# Reading a FlgN minibinder, swap by swap

A phenylalanine sits on a helical face of the flagellar protein FlgN from Methylocystaceae, in a patch of leucines bordered by long, positively charged side chains. That surface is the target for a 63-residue minibinder.

Target sequence: MSGTPFRSDHAQEARRAAFVGCVDRLTRLIERETEALRSRANVDFEDFNARKTHALLEFSRASRAYAAPRSSAIEAKVELLRATLVENGKLLERRLRAMREIAGIMICTIEMAESDGTYSTRASVER

Starting binder: MRVDATVRVGDETYEFEVDEENPEDFLDVVEEHPDDPEITVPPDSPAGPSFLLLLLLERFFAN

Co-folded model of the target and the binder:
Amino acid sequence: MSGTPFRSDHAQEARRAAFVGCVDRLTRLIERETEALRSRANVDFEDFNARKTHALLEFSRASRAYAAPRSSAIEAKVELLRATLVENGKLLERRLRAMREIAGIMICTIEMAESDGTYSTRASVER
Amino acid sequence: MRVDATVRVGDETYEFEVDEENPEDFLDVVEEHPDDPEITVPPDSPAGPSFLLLLLLERFFAN
């Protein structure tokens, strides 16, 4: 009796379904963050990062379990996720760059004031 | 971009500083270690999880 072929069929379909579900959930999560970034509302990055980190774990586990030839349908779903992540990354980068520019302006203003102020912290030379 | 990641697999804990130039050590542990990984990214790294996900996806397509 050859157990490998039939066991592979059923177990592999379950792993395929789990992988597809994981990819779809991850795509929706990233789309939600992207929408939040576009609306310019305050974004709870800590919450999204926790959710994305959990999704990263889920994806790695599902990907490891689903080690089979990929259909064009599955490849399309993963490519959609990839494209969604690329777009999300661009928006995150823009938001972080804007935040860094604001922080840089404040730091530069403080540094100029200290240089102009002649020793704003004259006593704190502990280095 | 450089992302700090902690990966727990079995009884082992790995600390990575992951960037585009040196992703392989992180990816090898996450994708190829016999045990399932647990991944932690510092909560003050807004782009970190998305960056790591992209690295995993790129490797997925390369395989």

The phenylalanine is the target's F59. All structures and effects on binding here come from a prediction model, and none is measured in a lab. Each variant is compared with the parent, the best design up to that point.

## P43H

The binder's P43 lies in a loop and only grazes target E46 and N49. Histidine is predicted to be tolerated, with no gain, so the parent stays. The new side chain is just as peripheral, which probably explains the indifference.

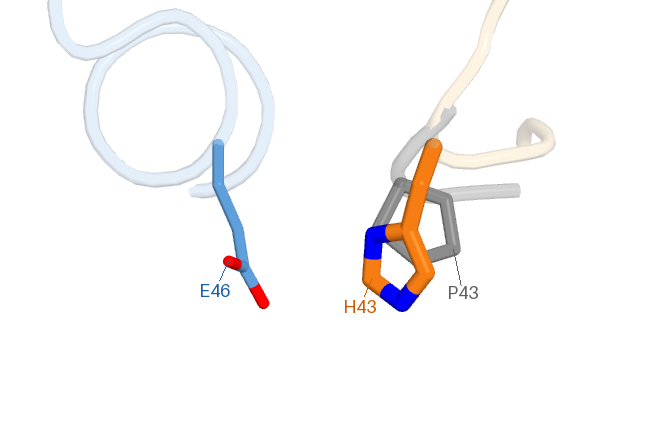
P43H beside target E46, with the old side chain gray, the new one orange and the target blue. These views use one predicted model apiece and draw its polar contacts as dashes; some don't hold up in repeat predictions, and the text doesn't count them.

## L57F

On the binder's second helix, L57 rests against target F59, L81, R82 and L85. With phenylalanine here, predicted affinity decreases, and the swap is dropped. The ring keeps those partners and adds target V78, but its neighbors shift: binder F60 loses target F59 and V78, and binder F61 trades target R82 for F19 and R70. The extra bulk seems to disturb the packing nearby.

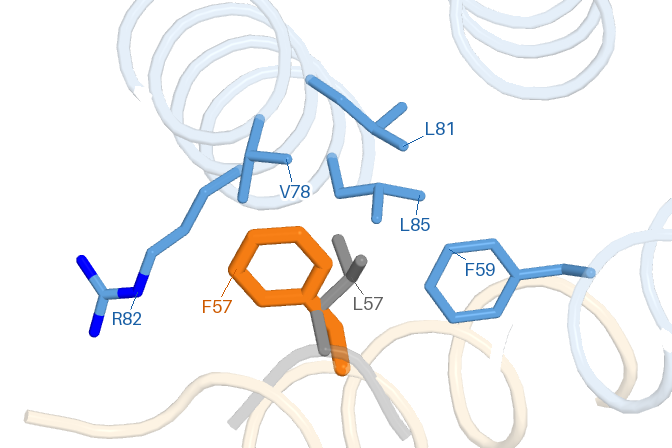
L57F among target F59, V78, L81, R82 and L85.

## S45Q

Binder S45, a loop residue, has a backbone hydrogen bond with target N49. The glutamine variant is about as likely to bind, by the model, and is not kept. Q45 only brushes N49, suggesting that the bond contributes little.

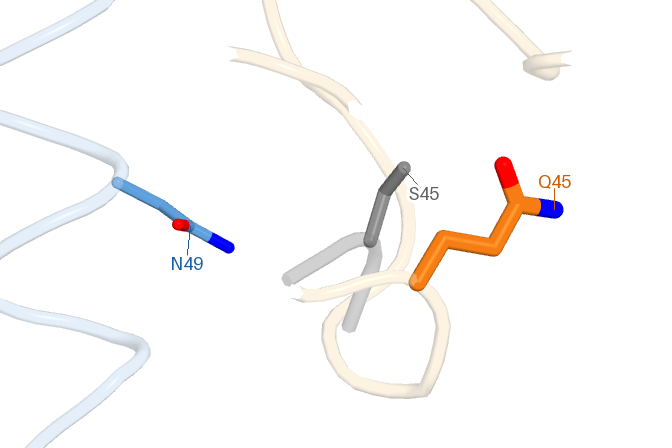
S45Q next to target N49.

## L56A

The binder's L56, in the second helix, touches the target's own L56 and F59. Alanine is predicted to bind far better, and this variant becomes the parent.

A56 retains only target F59, while the binder's first helix finds new contacts. Its F26 reaches target L56, and its V30 meets target L57 and moves a backbone hydrogen bond from target R64 to R61. The leucine may have been a wedge, with the smaller side chain letting the whole binder settle.

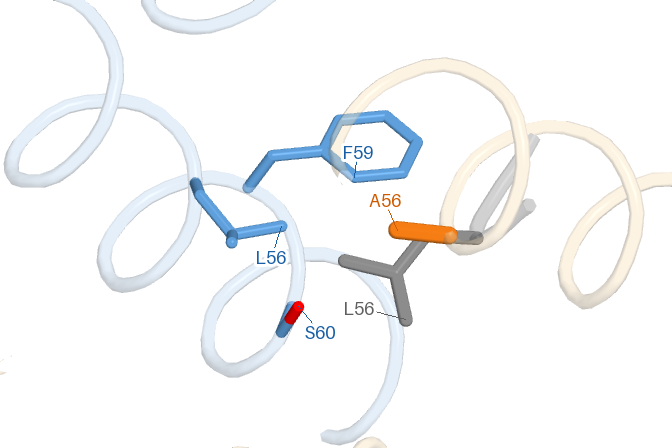
L56A facing target L56, F59 and S60.

## V30W + P49L

Binder V30 touches target L57 and has that backbone bond with R61, while binder P49, early in the second helix, lies against target N49, K52 and T53. The pair is computed to be strongly unfavorable and is discarded.

W30 moves to target L56 and S60, and L49 loses target T53. Binder F26 and E31 also lose contacts. The tryptophan may push the first helix out of place, though either swap could be responsible.

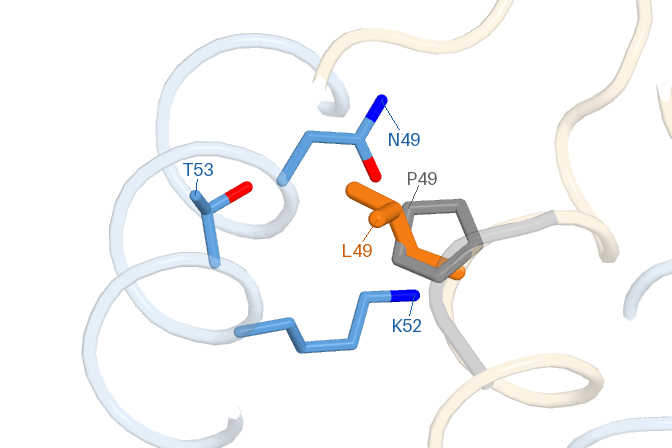
P49L with target N49, K52 and T53.

## P49D + A56V

Binder P49 again starts against target N49, K52 and T53, and binder A56 against target F59. Predicted affinity decreases sharply, so the parent stands.

The binder adopts a different pose, with D49 hardly reaching target N49 and V56 on target L56. Aspartate is costly to bury, and branched valine suits a helix less well than alanine, but their effects cannot be separated here.

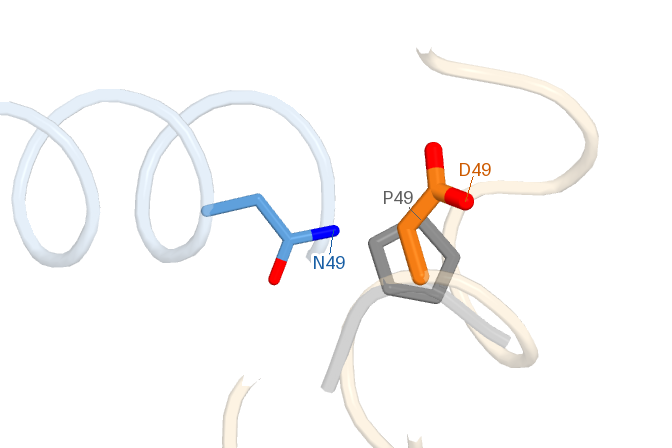
P49D near target N49, with the old binder laid onto the new pose.

## E31D + D36E

In the binder's first helix, E31 touches target S60 and has a backbone bond with R61. Binder loop residue D36 forms a salt bridge with the same arginine. Together the swaps are predicted to be damaging and are not kept.

D31 hydrogen-bonds to target S60 and engages R64, while E36 loses the salt bridge. Both swaps preserve charge, so side-chain length presumably matters.

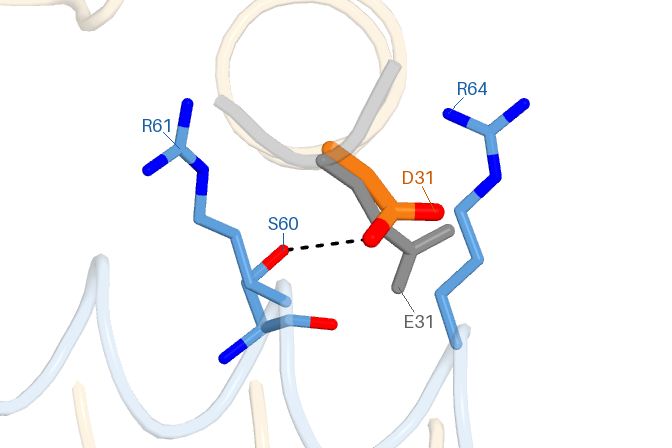
E31D alongside target S60, R61 and R64.

## P46I + F61I

Binder P46 sits in a loop against target F45 and L96, and binder F61 ends the second helix against target V78 and R82. This variant is more likely to bind, by the model, and takes over as parent.

Both isoleucines keep those partners, and I61 adds a backbone bond with target R70. Binder L54 gains target L85, and binder F60 gains target S63. The helix may seat more snugly, though neither swap can take the credit alone.

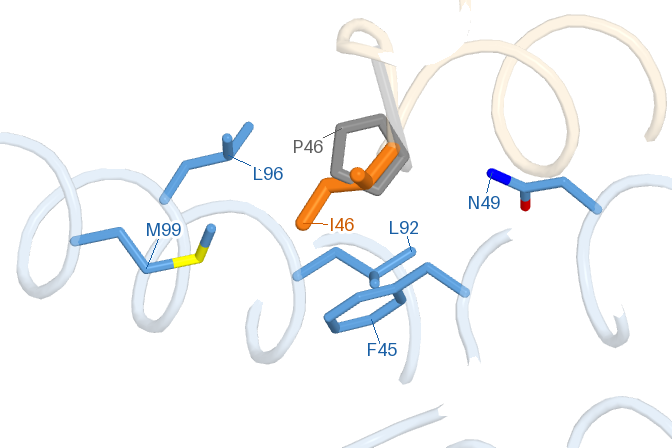
P46I among target F45, N49, L92, L96 and M99.

## D35Q

The binder's loop residue D35 has a backbone hydrogen bond with target R61. Predicted affinity holds steady with glutamine, and the parent is retained. Q35 has no lasting target contact, so this bond looks dispensable.

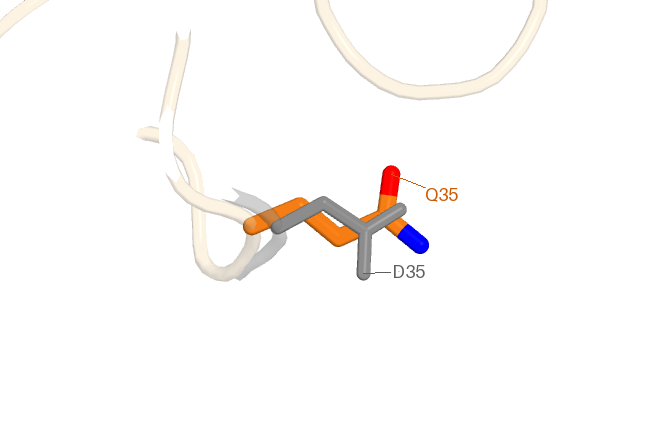
D35Q, with no target residue close enough to be drawn.

## D36E

Binder D36, still salt-bridged to target R61, now changes alone. The swap is computed to be neutral and is not carried forward. E36 gives up the bridge and leans on target L57. Losing that bridge therefore seems insufficient to explain the E31D + D36E result, although the parent has since changed.

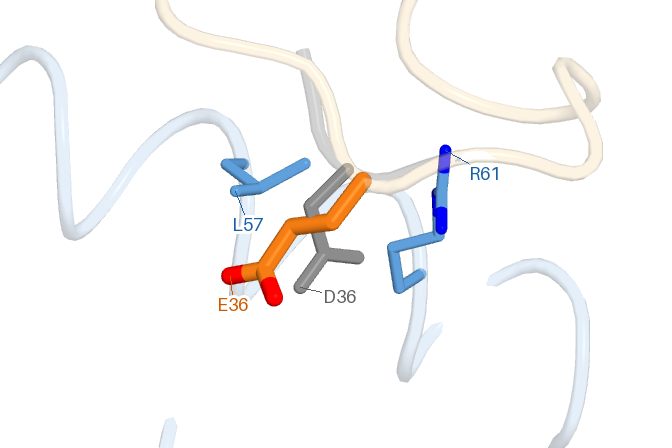
D36E with target L57 and R61.

## E31D + P37A

Binder E31 now touches target S60 and R64 and has its backbone bond with R61, while binder loop residue P37 rests on target L57. The combination is predicted to be advantageous and becomes the parent.

D31 hydrogen-bonds to target S60 and makes a backbone bond with R64. A37 nearly lets go of target L57, and binder P34 settles onto target S60 and R61. Removing a proline may free the loop to rearrange. E31D appears in both a favored and a disfavored pair, so its own effect remains unknown.

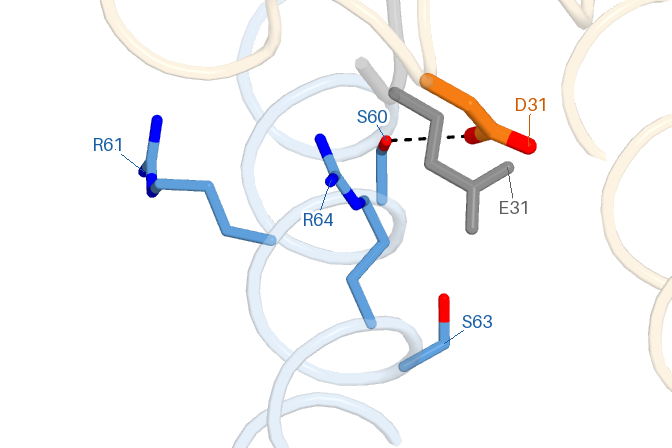
E31D near target S60, R61, S63 and R64.

## S50F + L53A

In the binder's second helix, S50 hydrogen-bonds to target K52 and N88, and L53 nestles among target L26, K52, L56 and L85. The variant is predicted to bind far worse and is dropped.

F50 exchanges the hydrogen bonds for contact with target L85, G89 and L92, while A53 scarcely reaches target L56 and L85. The cost could come from the lost polar pairing, the emptied hydrophobic pocket or both.

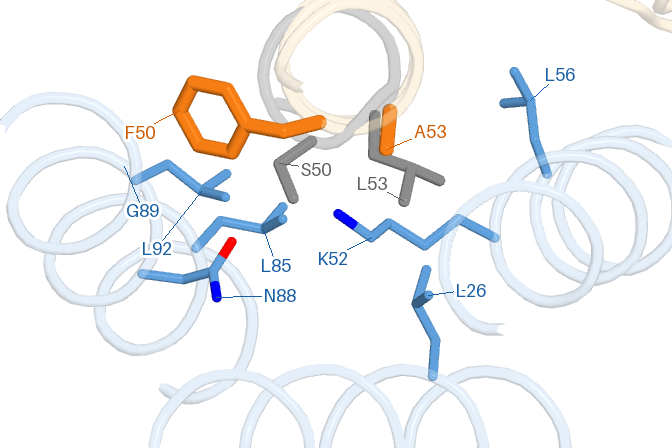
S50F + L53A amid target L26, K52, L56, L85, N88, G89 and L92.

## E17P

Binder E17, on the second strand, makes no consistent contact with FlgN. Proline is predicted to be tolerated, leaving the parent in place. It makes no steady contact either, and distance from the interface probably accounts for the result.

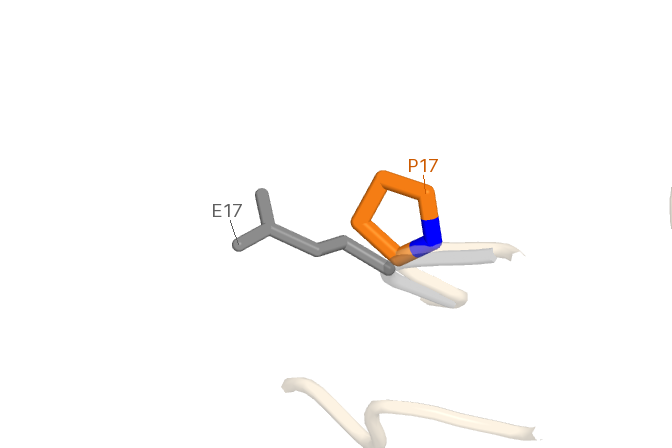
E17P, with no target residue near enough to show.

## S45E + F60S

Binder S45 now only skims target N49. Binder F60, late in the second helix, spreads across target F19, F59, S63, R70 and V78, with a backbone bond to R70. Predicted affinity is about unchanged, and the parent stays.

E45 remains marginal, S60 touches target F59 and hydrogen-bonds to R70, and binder I46 gains target R95. The contacts do not explain why losing so much aromatic packing costs so little.

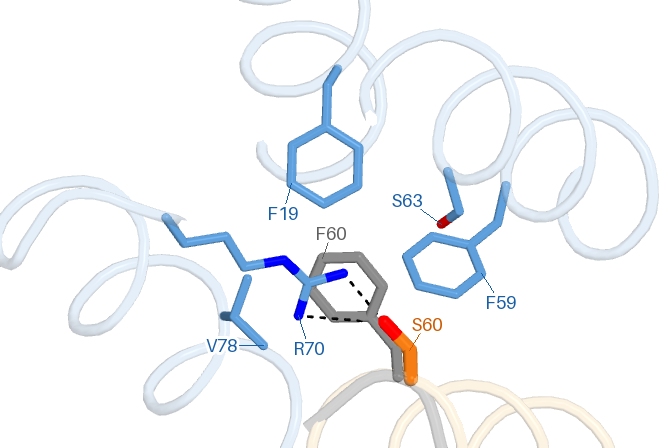
F60S with target F19, F59, S63, R70 and V78.

## I39V

On the binder's third strand, I39 lies against target T53, L56 and L57. Valine is computed to be neither favorable nor unfavorable and is not adopted. It loses target L56, keeps the others and adds a backbone bond with T53, apparently an even trade.

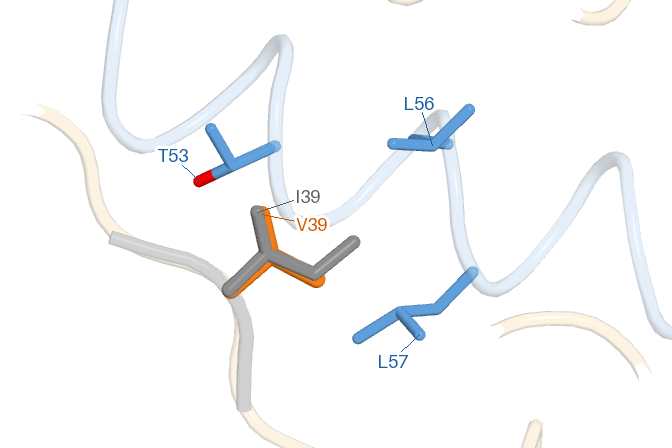
I39V against target T53, L56 and L57.

## S50T

Binder S50 hydrogen-bonds to target K52 and N88. With threonine, the design is about as likely to bind, by the model, so serine stays. T50 preserves both bonds and also touches target L85, which suggests that the hydroxyl is the useful feature.

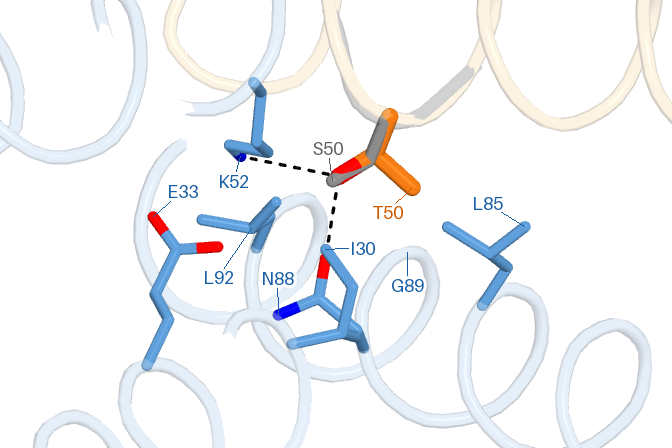
S50T surrounded by target residues including K52, L85 and N88.

## L56A + P46I + F61I + E31D + P37A

The best design carries these five swaps and is predicted to bind far better than the start, with a confidently modelled interface.

Final sequence: MRVDATVRVGDETYEFEVDEENPEDFLDVVDEHPDDAEITVPPDSIAGPSFLLLLALERFIAN

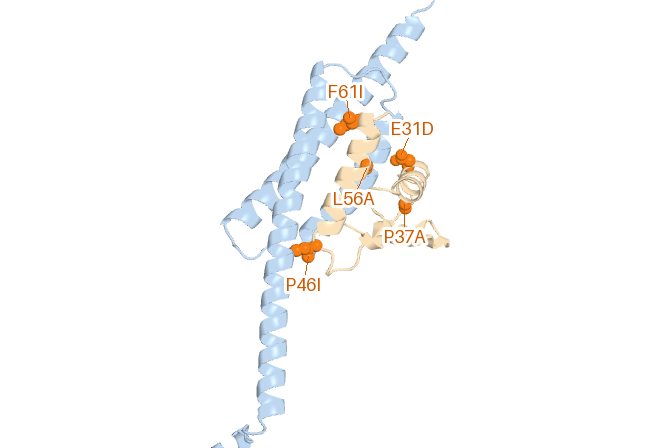
The final complex, with the target pale blue, the binder pale orange and side chains that differ from the start as orange spheres.

## What FlgN wants from a binder

The predictions favor a helix that lays aliphatic side chains along the target's hydrophobic face, with binder L53 reaching target L26, L56 and L85, and binder L57 beside target F59 and L81. The clearest single preference is for a small residue, alanine, at binder position 56. Serine or threonine at binder 50 supplies a hydroxyl for target K52 and N88.

Around that core, the model favors isoleucines at binder 46 and 61 as a pair, and likewise D31 with A37, near target S60, R61 and R64. Binder positions 17, 35, 36, 39, 43, 45 and even 60 each accept a swap with little predicted change.

The predictions argue against leucine at binder 56 and phenylalanine at 57. They also caution against replacing binder P49, putting large rings at 30 or 50, or shrinking L53, though those warnings all come from paired swaps.